# A minibinder against a macro domain, side chain by side chain

The target is a macro domain-containing protein, possibly a single domain of it: MIHEHRGNLFELFSTVTDDQNALHIIAHGCNAQGKMGSGFAKELRNRYPMAYDDYKAYEKEMGFLRIGQIAYSAINDNLIIANCITQKMYGNDGAKYVSYDAIDDVFKHLNYFCKVDRDVHVHFPKIGADLGGGNWNVIKEIIDHRLVNAEKHLYILK

The starting binder has 65 residues: MKKLTKKELASMFNFLFAYARAIVAGDKEMIKQTEKMAEKAKKILDKHGIDFEKVLDDIIEELEK

This is the structural model for those sequences.
């Protein structure tokens, strides 16, 4: 079951549990072009510059970015950013850029990552739906089906 | 995988999943392109005495679900 929250993810994500040993993962959508210039990714980059640096380092080390991959960034012992490559291109023109197959691959990957001896909380916006142009009802069902090794938290502004 | 630092864990997963995904897809060219990444992941696991083949098999199984 996905827990829904109204408000800013970055202000709220640490408040969902009193367990100081819990692992928090912030998952967000990225393109395969090596850019974090708009939307949720821009705010994430501003708040956690290391997440952007590691996304670029991953691109350099791999020699490419490909949909269905995650570039993880370990911010500290209790916080990891999952830069999820869910679309090849990007835009703000209303077109659909997200790949549902990439969303599926990403959450299989993340589900395996969450198999740890700690409580895990995964936090996300409407990944793939806003600027990505995907149908959130489809994406929500994929997440709910694939990600079973963590508590799941959706954040909606407004 | 309790022995790995968080950076080692992130790097190992970043590399090994790309290779595992290529295997599951049966994509010969992508397998070849990701072999170097698999080697980097293996070095991390070997440093900590963790069985690379067992971890790879587990990831493939997860991806095939």
């Amino acid at each position: 079951m996905i827990h829904e929250h109204r408000g800013n993810l970055f202000e709220l994500f640490s408040t969902v549990t009193d367990d100081q040993n819990a692992l928090h993962i912030i998952a967000h959508g990225c393109n395969a072009q090596g850019k974090m210039g708009s939307g949720f990714a821009k705010e994430l980059r501003n708040r956690y510059p290391m997440a952007y640096d590691d996304y670029k380092a991953y691109e350099k080390e791999m020699g490419f970015l490909r949909i269905g991959q995650i570039a993880y960034s370990a911010i500290n012992d209790n916080l990891i950013i999952a830069n999820c490559i869910t679309q090849k291109m990007y835009g703000n023109d209303g077109a659909k850029y997200v790949s549902y197959d990439a969303i599926d691959d990403v959450f299989k990957h993340l589900n395996y990552f969450c198999k740890v001896d700690r409580d895990v909380h995964v936090h996300f916006p409407k990944i793939g739906a806003d600027l990505g142009g995907g149908n959130w009802n489809v994406i929500k069902e994929i997440i709910d089906h694939r990600l079973v090794n963590a508590e799941k938290h959706l954040y909606i502004l407004k | 995988m309790k022995k790995l630092t968080k950076k080692e864990l992130a790097s190992m997963f970043n590399f090994l999943f790309a290779y595992a995904r290529a295997i599951v897809a049966g994509d010969k060219e992508m397998i070849k392109q990701t072999e170097k990444m698999a080697e980097k992941a293996k070095k991390i696991l070997d440093k900590h005495g963790i069985d690379f083949e067992k971890v790879l098999d587990d990831i493939i199984e997860e991806l095939e679900k």

The site combines target strand residues, including Gln69 and Tyr72, with helical residues such as Glu61, Met62, His109, Tyr112 and Phe113. Target loops add the charged Asp77, Asp117 and Arg118. All three binder helices meet this surface.

Every structure and binding outcome here comes from computational prediction, not from measurement. Each trial makes one replacement in the template, meaning the best design so far, which is initially the starting binder.

## The N-terminal loop and first helix

What does p.Lys2Arg do, given that the binder's Lys2 lies against target Asp117 and forms a salt bridge with it? Affinity is expected to stay about the same, so the template keeps lysine. Arg2 still touches Asp117 but lacks the salt bridge, which suggests that this loop pairing contributes little.

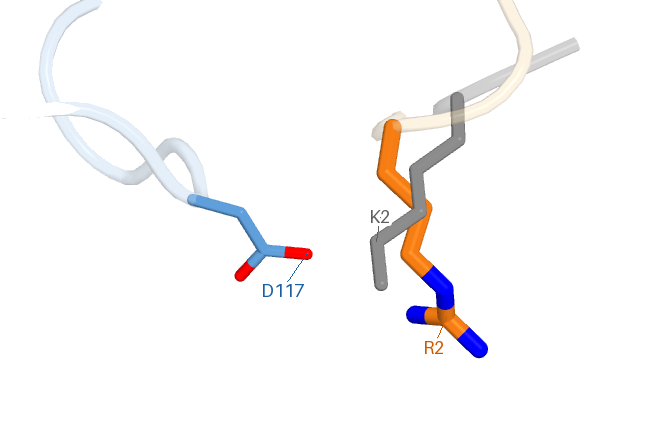
The p.Lys2Arg replacement beside target Asp117, with the old side chain gray, the new one orange and the target residue blue. Each close-up shows one of several predicted models, with close polar atoms joined by dashes; only those that persist from model to model count as bonds in the text.

Binder Asn14 nestles against target Tyr58, Ala71 and Tyr72 and hydrogen-bonds to the Tyr72 backbone, so what follows from p.Asn14Tyr? It is expected to reduce affinity, and asparagine stays. The variant cannot be placed on the target with confidence, leaving its contacts unknown. Plausibly, a bulky ring cannot fit where a short amide reaches the backbone.

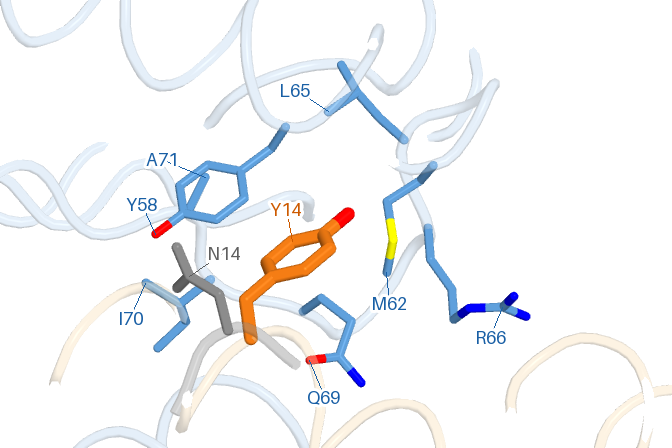
The p.Asn14Tyr replacement with target residues including Tyr58, Met62, Gln69 and Ala71.

How about p.Phe13Leu, where the binder's ring sits among target Tyr72, Tyr112 and Phe113? Predicted affinity hardly moves, and the template is unchanged. Leu13 meets target His109, Tyr112 and Phe113, while binder Asn14 shifts its hydrogen bond from the backbone of target Tyr72 to that of Ile70. Aromatic neighbours apparently do not require an aromatic partner.

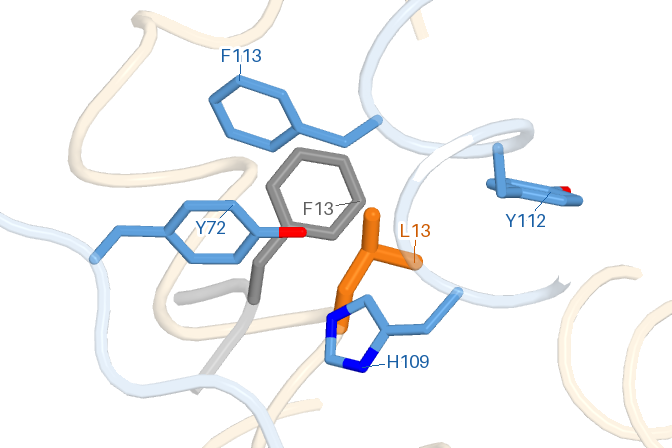
The p.Phe13Leu replacement among target Tyr72, His109, Tyr112 and Phe113.

And p.Phe15Ile, at a binder ring that rests on target Glu61? This replacement is expected to reduce affinity and is dropped. Ile15 only grazes target Glu61 and Met62, and binder Lys40 loses its salt bridge to Glu61. The shorter, branched side chain probably cannot cover the surface that the ring reaches.

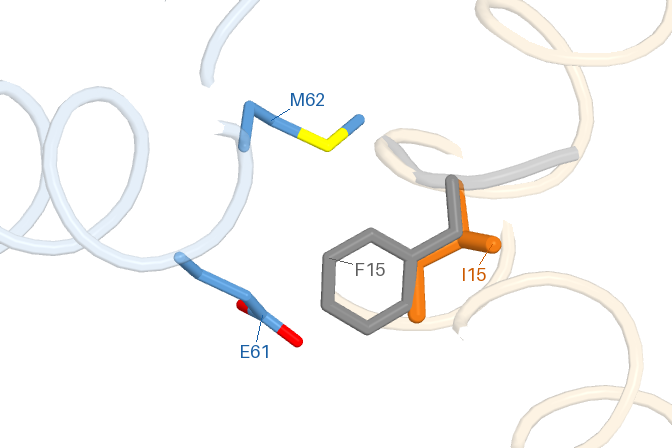
The p.Phe15Ile replacement near target Glu61 and Met62.

## The binder's tail and third helix

What happens when p.Lys65Glu reverses the charge of the binder's terminal side chain, at a residue whose backbone hydrogen-bonds to target Arg146? No appreciable change in affinity is expected, and Lys65 remains. Glu65 merely brushes target Lys108 and Arg146, while binder Glu62 gains a salt bridge to target Lys115. The loss and gain may offset each other.

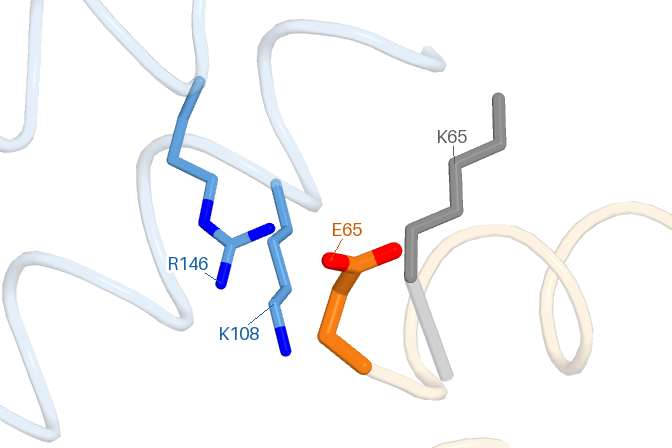
The p.Lys65Glu replacement near target Lys108 and Arg146.

Binder Ile59 leans on target Tyr112; what does p.Ile59Phe make of that contact? Expected affinity is about level, so isoleucine is retained. Phe59 leans on the same tyrosine and finds no new partner, suggesting that either hydrophobic side chain serves.

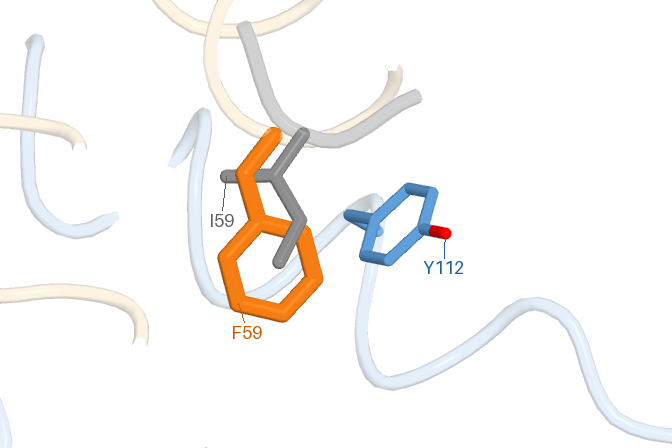
The p.Ile59Phe replacement beside target Tyr112.

## The middle and far end of the first helix

What should we expect from p.Ala18Pro, at a binder alanine that scarcely reaches target Met62 and Gln69? It is expected to enhance affinity, and the variant becomes the template. Pro18 settles against both residues, and binder Leu63 gains contact with target Lys108. Proline often disrupts helices because it lacks a backbone amide hydrogen, but here its compact ring may fill a gap well enough to repay that cost.

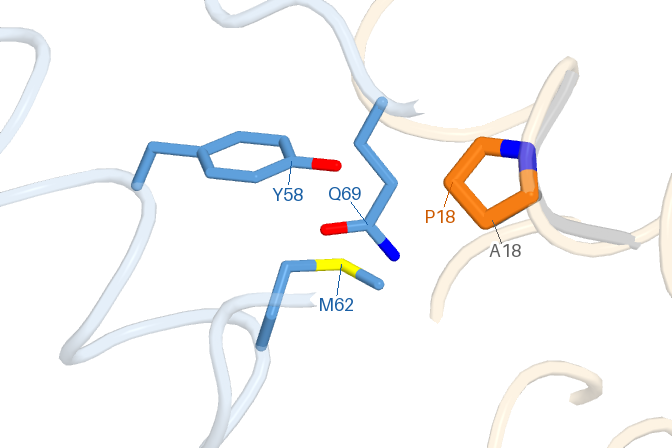
The p.Ala18Pro replacement with target Tyr58, Met62 and Gln69.

Binder Arg21 touches target Gly68, hydrogen-bonds to the Ile67 backbone and forms a salt bridge with Asp105, so how does p.Arg21Lys fare? Affinity is predicted to hold roughly steady, and arginine stays. Lys21 keeps only the salt bridge, implying that the other contacts are dispensable.

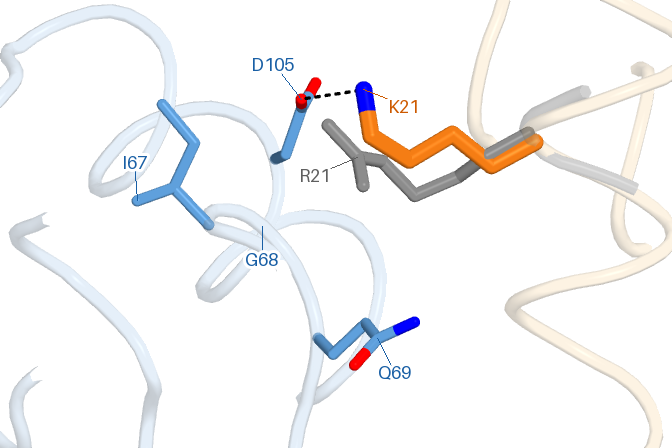
The p.Arg21Lys replacement with target Ile67, Gly68, Gln69 and Asp105.

What comes of p.Phe13Ser, now that the binder's ring contacts target Tyr72, His109, Tyr112 and Phe113? The replacement is expected to enhance affinity greatly, and it joins Pro18 in the template. Ser13 touches just Tyr72 and Phe113, and binder Arg21 lets go of target Ile67 and Gly68.

These contacts alone do not explain the gain. One possibility is that phenylalanine and leucine both crowd this spot, whereas serine lets the helix sit more comfortably, although leucine was tried only before Pro18 arrived.

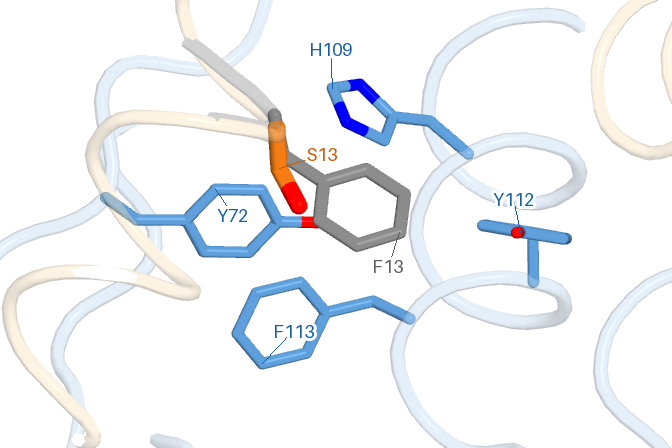
The p.Phe13Ser replacement among target Tyr72, His109, Tyr112 and Phe113.

With binder Arg21 now paired with target Asp105 but also near the positive Lys108, what does p.Arg21Gly do? It is expected to leave affinity much as it is, and the template stands. Gly21 makes no lasting contact with the target. Losing an attraction and a repulsion together may balance out, or, as the lysine variant also suggests, this position may matter little.

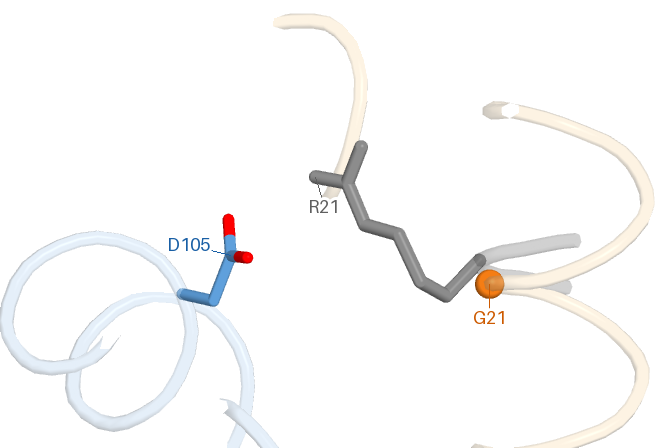
The p.Arg21Gly replacement near target Asp105.

What of p.Phe17Ser, which removes a binder ring lying on target His109? Reduced affinity is expected, so Phe17 is kept. Ser17 still touches His109 and even hydrogen-bonds to it, while binder Phe15 loses contact with target Met62, and binder Glu62 with target Lys108. The new bond probably cannot compensate for the surface that the ring buries.

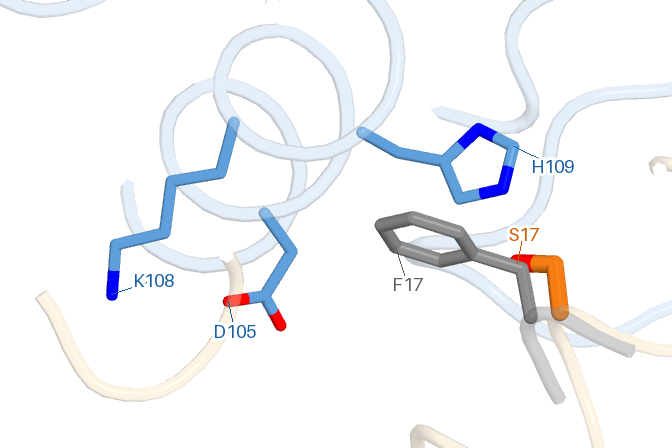
The p.Phe17Ser replacement with target Asp105, Lys108 and His109.

Binder Pro18 rests on target Met62 and Gln69; with Ser13 in place, what is the effect of the reversal p.Pro18Ala? It is expected to reduce affinity sharply, and proline remains. Ala18 only skims target Tyr58, Met62 and Gln69, though binder Arg21 regains target Ile67 and Gly68. Serine has therefore not made proline redundant, perhaps because the ring both fills space and shapes the helix.

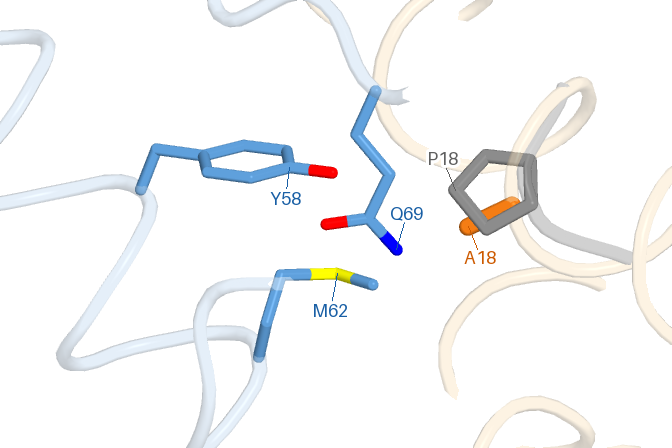
The p.Pro18Ala replacement with target Tyr58, Met62 and Gln69.

How does p.Ser13Glu play out, where the binder's serine touches target Tyr72 and Phe113? This change is expected to reduce affinity and is not carried forward. Glu13 keeps both contacts, reaches target Tyr112 and hydrogen-bonds to His109. Renewed crowding or a partly buried charge may outweigh those additions, consistent with a preference for a small, neutral residue here.

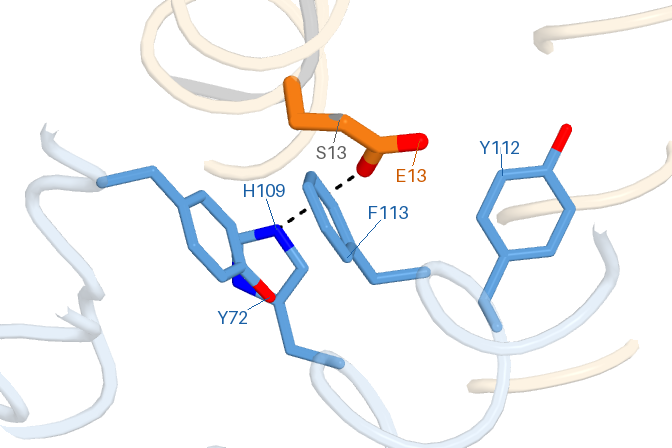
The p.Ser13Glu replacement among target Tyr72, His109, Tyr112 and Phe113.

## The surfaces around target Ile80 and Glu61

Binder Lys6, early in the first helix, lies against target Leu23, Asp77 and Ile80, close to Arg118, so what does p.Lys6Met bring? It is expected to enhance affinity, and Met6 enters the template. Methionine preserves the contacts with Leu23, Asp77 and Ile80, although binder Lys2 loses its salt bridge to target Asp117. A neutral, flexible chain likely suits the hydrophobic neighbours while avoiding repulsion from Arg118.

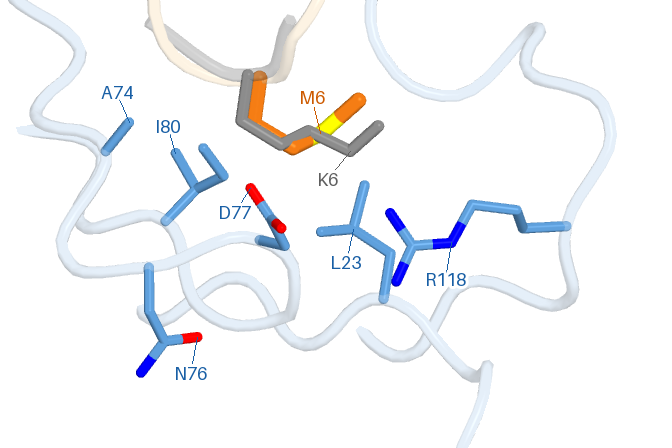
The p.Lys6Met replacement with target residues including Leu23, Asp77, Ile80 and Arg118.

On the binder's second helix, Lys40 forms a salt bridge with target Glu61; what changes with p.Lys40Arg? Predicted affinity is essentially unaltered, and lysine is retained. Arg40 makes the same bridge, and binder Phe15 picks up contact with target Tyr58. Either positive side chain seems adequate.

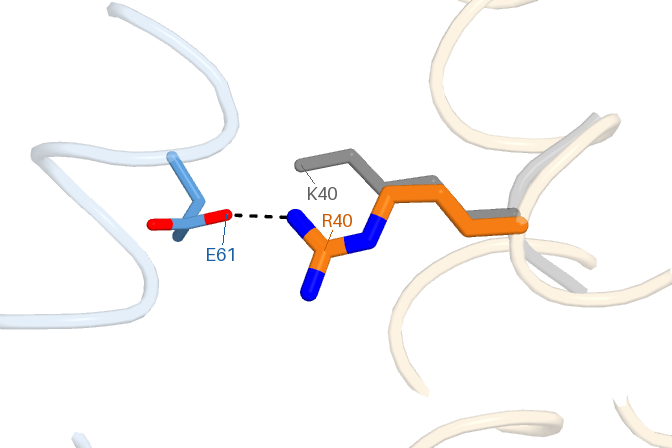
The p.Lys40Arg replacement beside target Glu61.

What does p.Met6Trp do where the binder's methionine meets target Leu23, Asp77 and Ile80? Tryptophan is expected to reduce affinity, so the template keeps Met6. Trp6 retains those neighbours, adds target Val116 and Arg118, and hydrogen-bonds to the Asp77 backbone. The added contacts do not account for the decline; the large, rigid ring may fit only with strain.

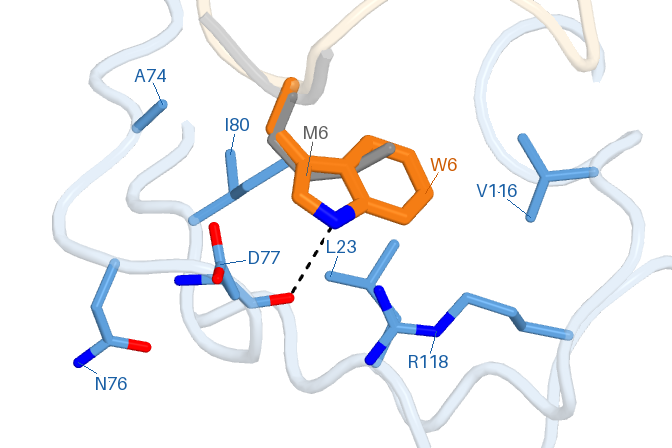
The p.Met6Trp replacement with target residues including Leu23, Asp77, Ile80, Val116 and Arg118.

## The whole interface

The best design overall carries p.Lys6Met + p.Phe13Ser + p.Ala18Pro. Its interface is modelled with confidence, and together these replacements are expected to enhance affinity greatly over the starting binder.

Its sequence is: MKKLTMKELASMSNFLFPYARAIVAGDKEMIKQTEKMAEKAKKILDKHGIDFEKVLDDIIEELEK

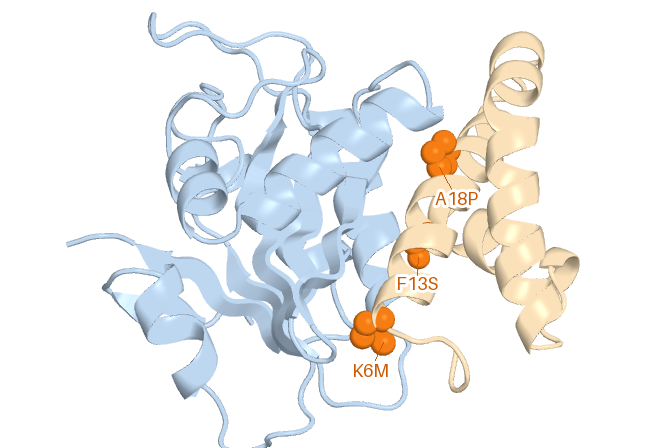
The final complex, with the target pale blue, the binder pale orange and the side chains of Met6, Ser13 and Pro18 as orange spheres.

What, then, does this target want? The predictions favor a closely fitted first helix, especially a small, neutral serine at binder position 13, beside target Tyr72 and Phe113, and proline at 18, against target Met62 and Gln69. They also favor flexible, uncharged methionine at 6, asparagine at 14 to reach the target backbone, and phenylalanine at 15 and 17.

The other binder helices supply supporting contacts, with Met37 and Lys40 at target Glu61, and Asp58, Ile59 and Glu62 around target Tyr112. Binder positions 2, 21, 40, 59 and 65 tolerate the replacements tried without clear benefit.

The predictions argue against tryptophan at 6, bulk or negative charge at 13, tyrosine at 14, and the smaller side chains tried at 15, 17 and 18. Glu13, Ser17 and Trp6 each add a hydrogen bond yet lower predicted affinity, so on this surface a side chain's fit appears to matter more than an extra bond.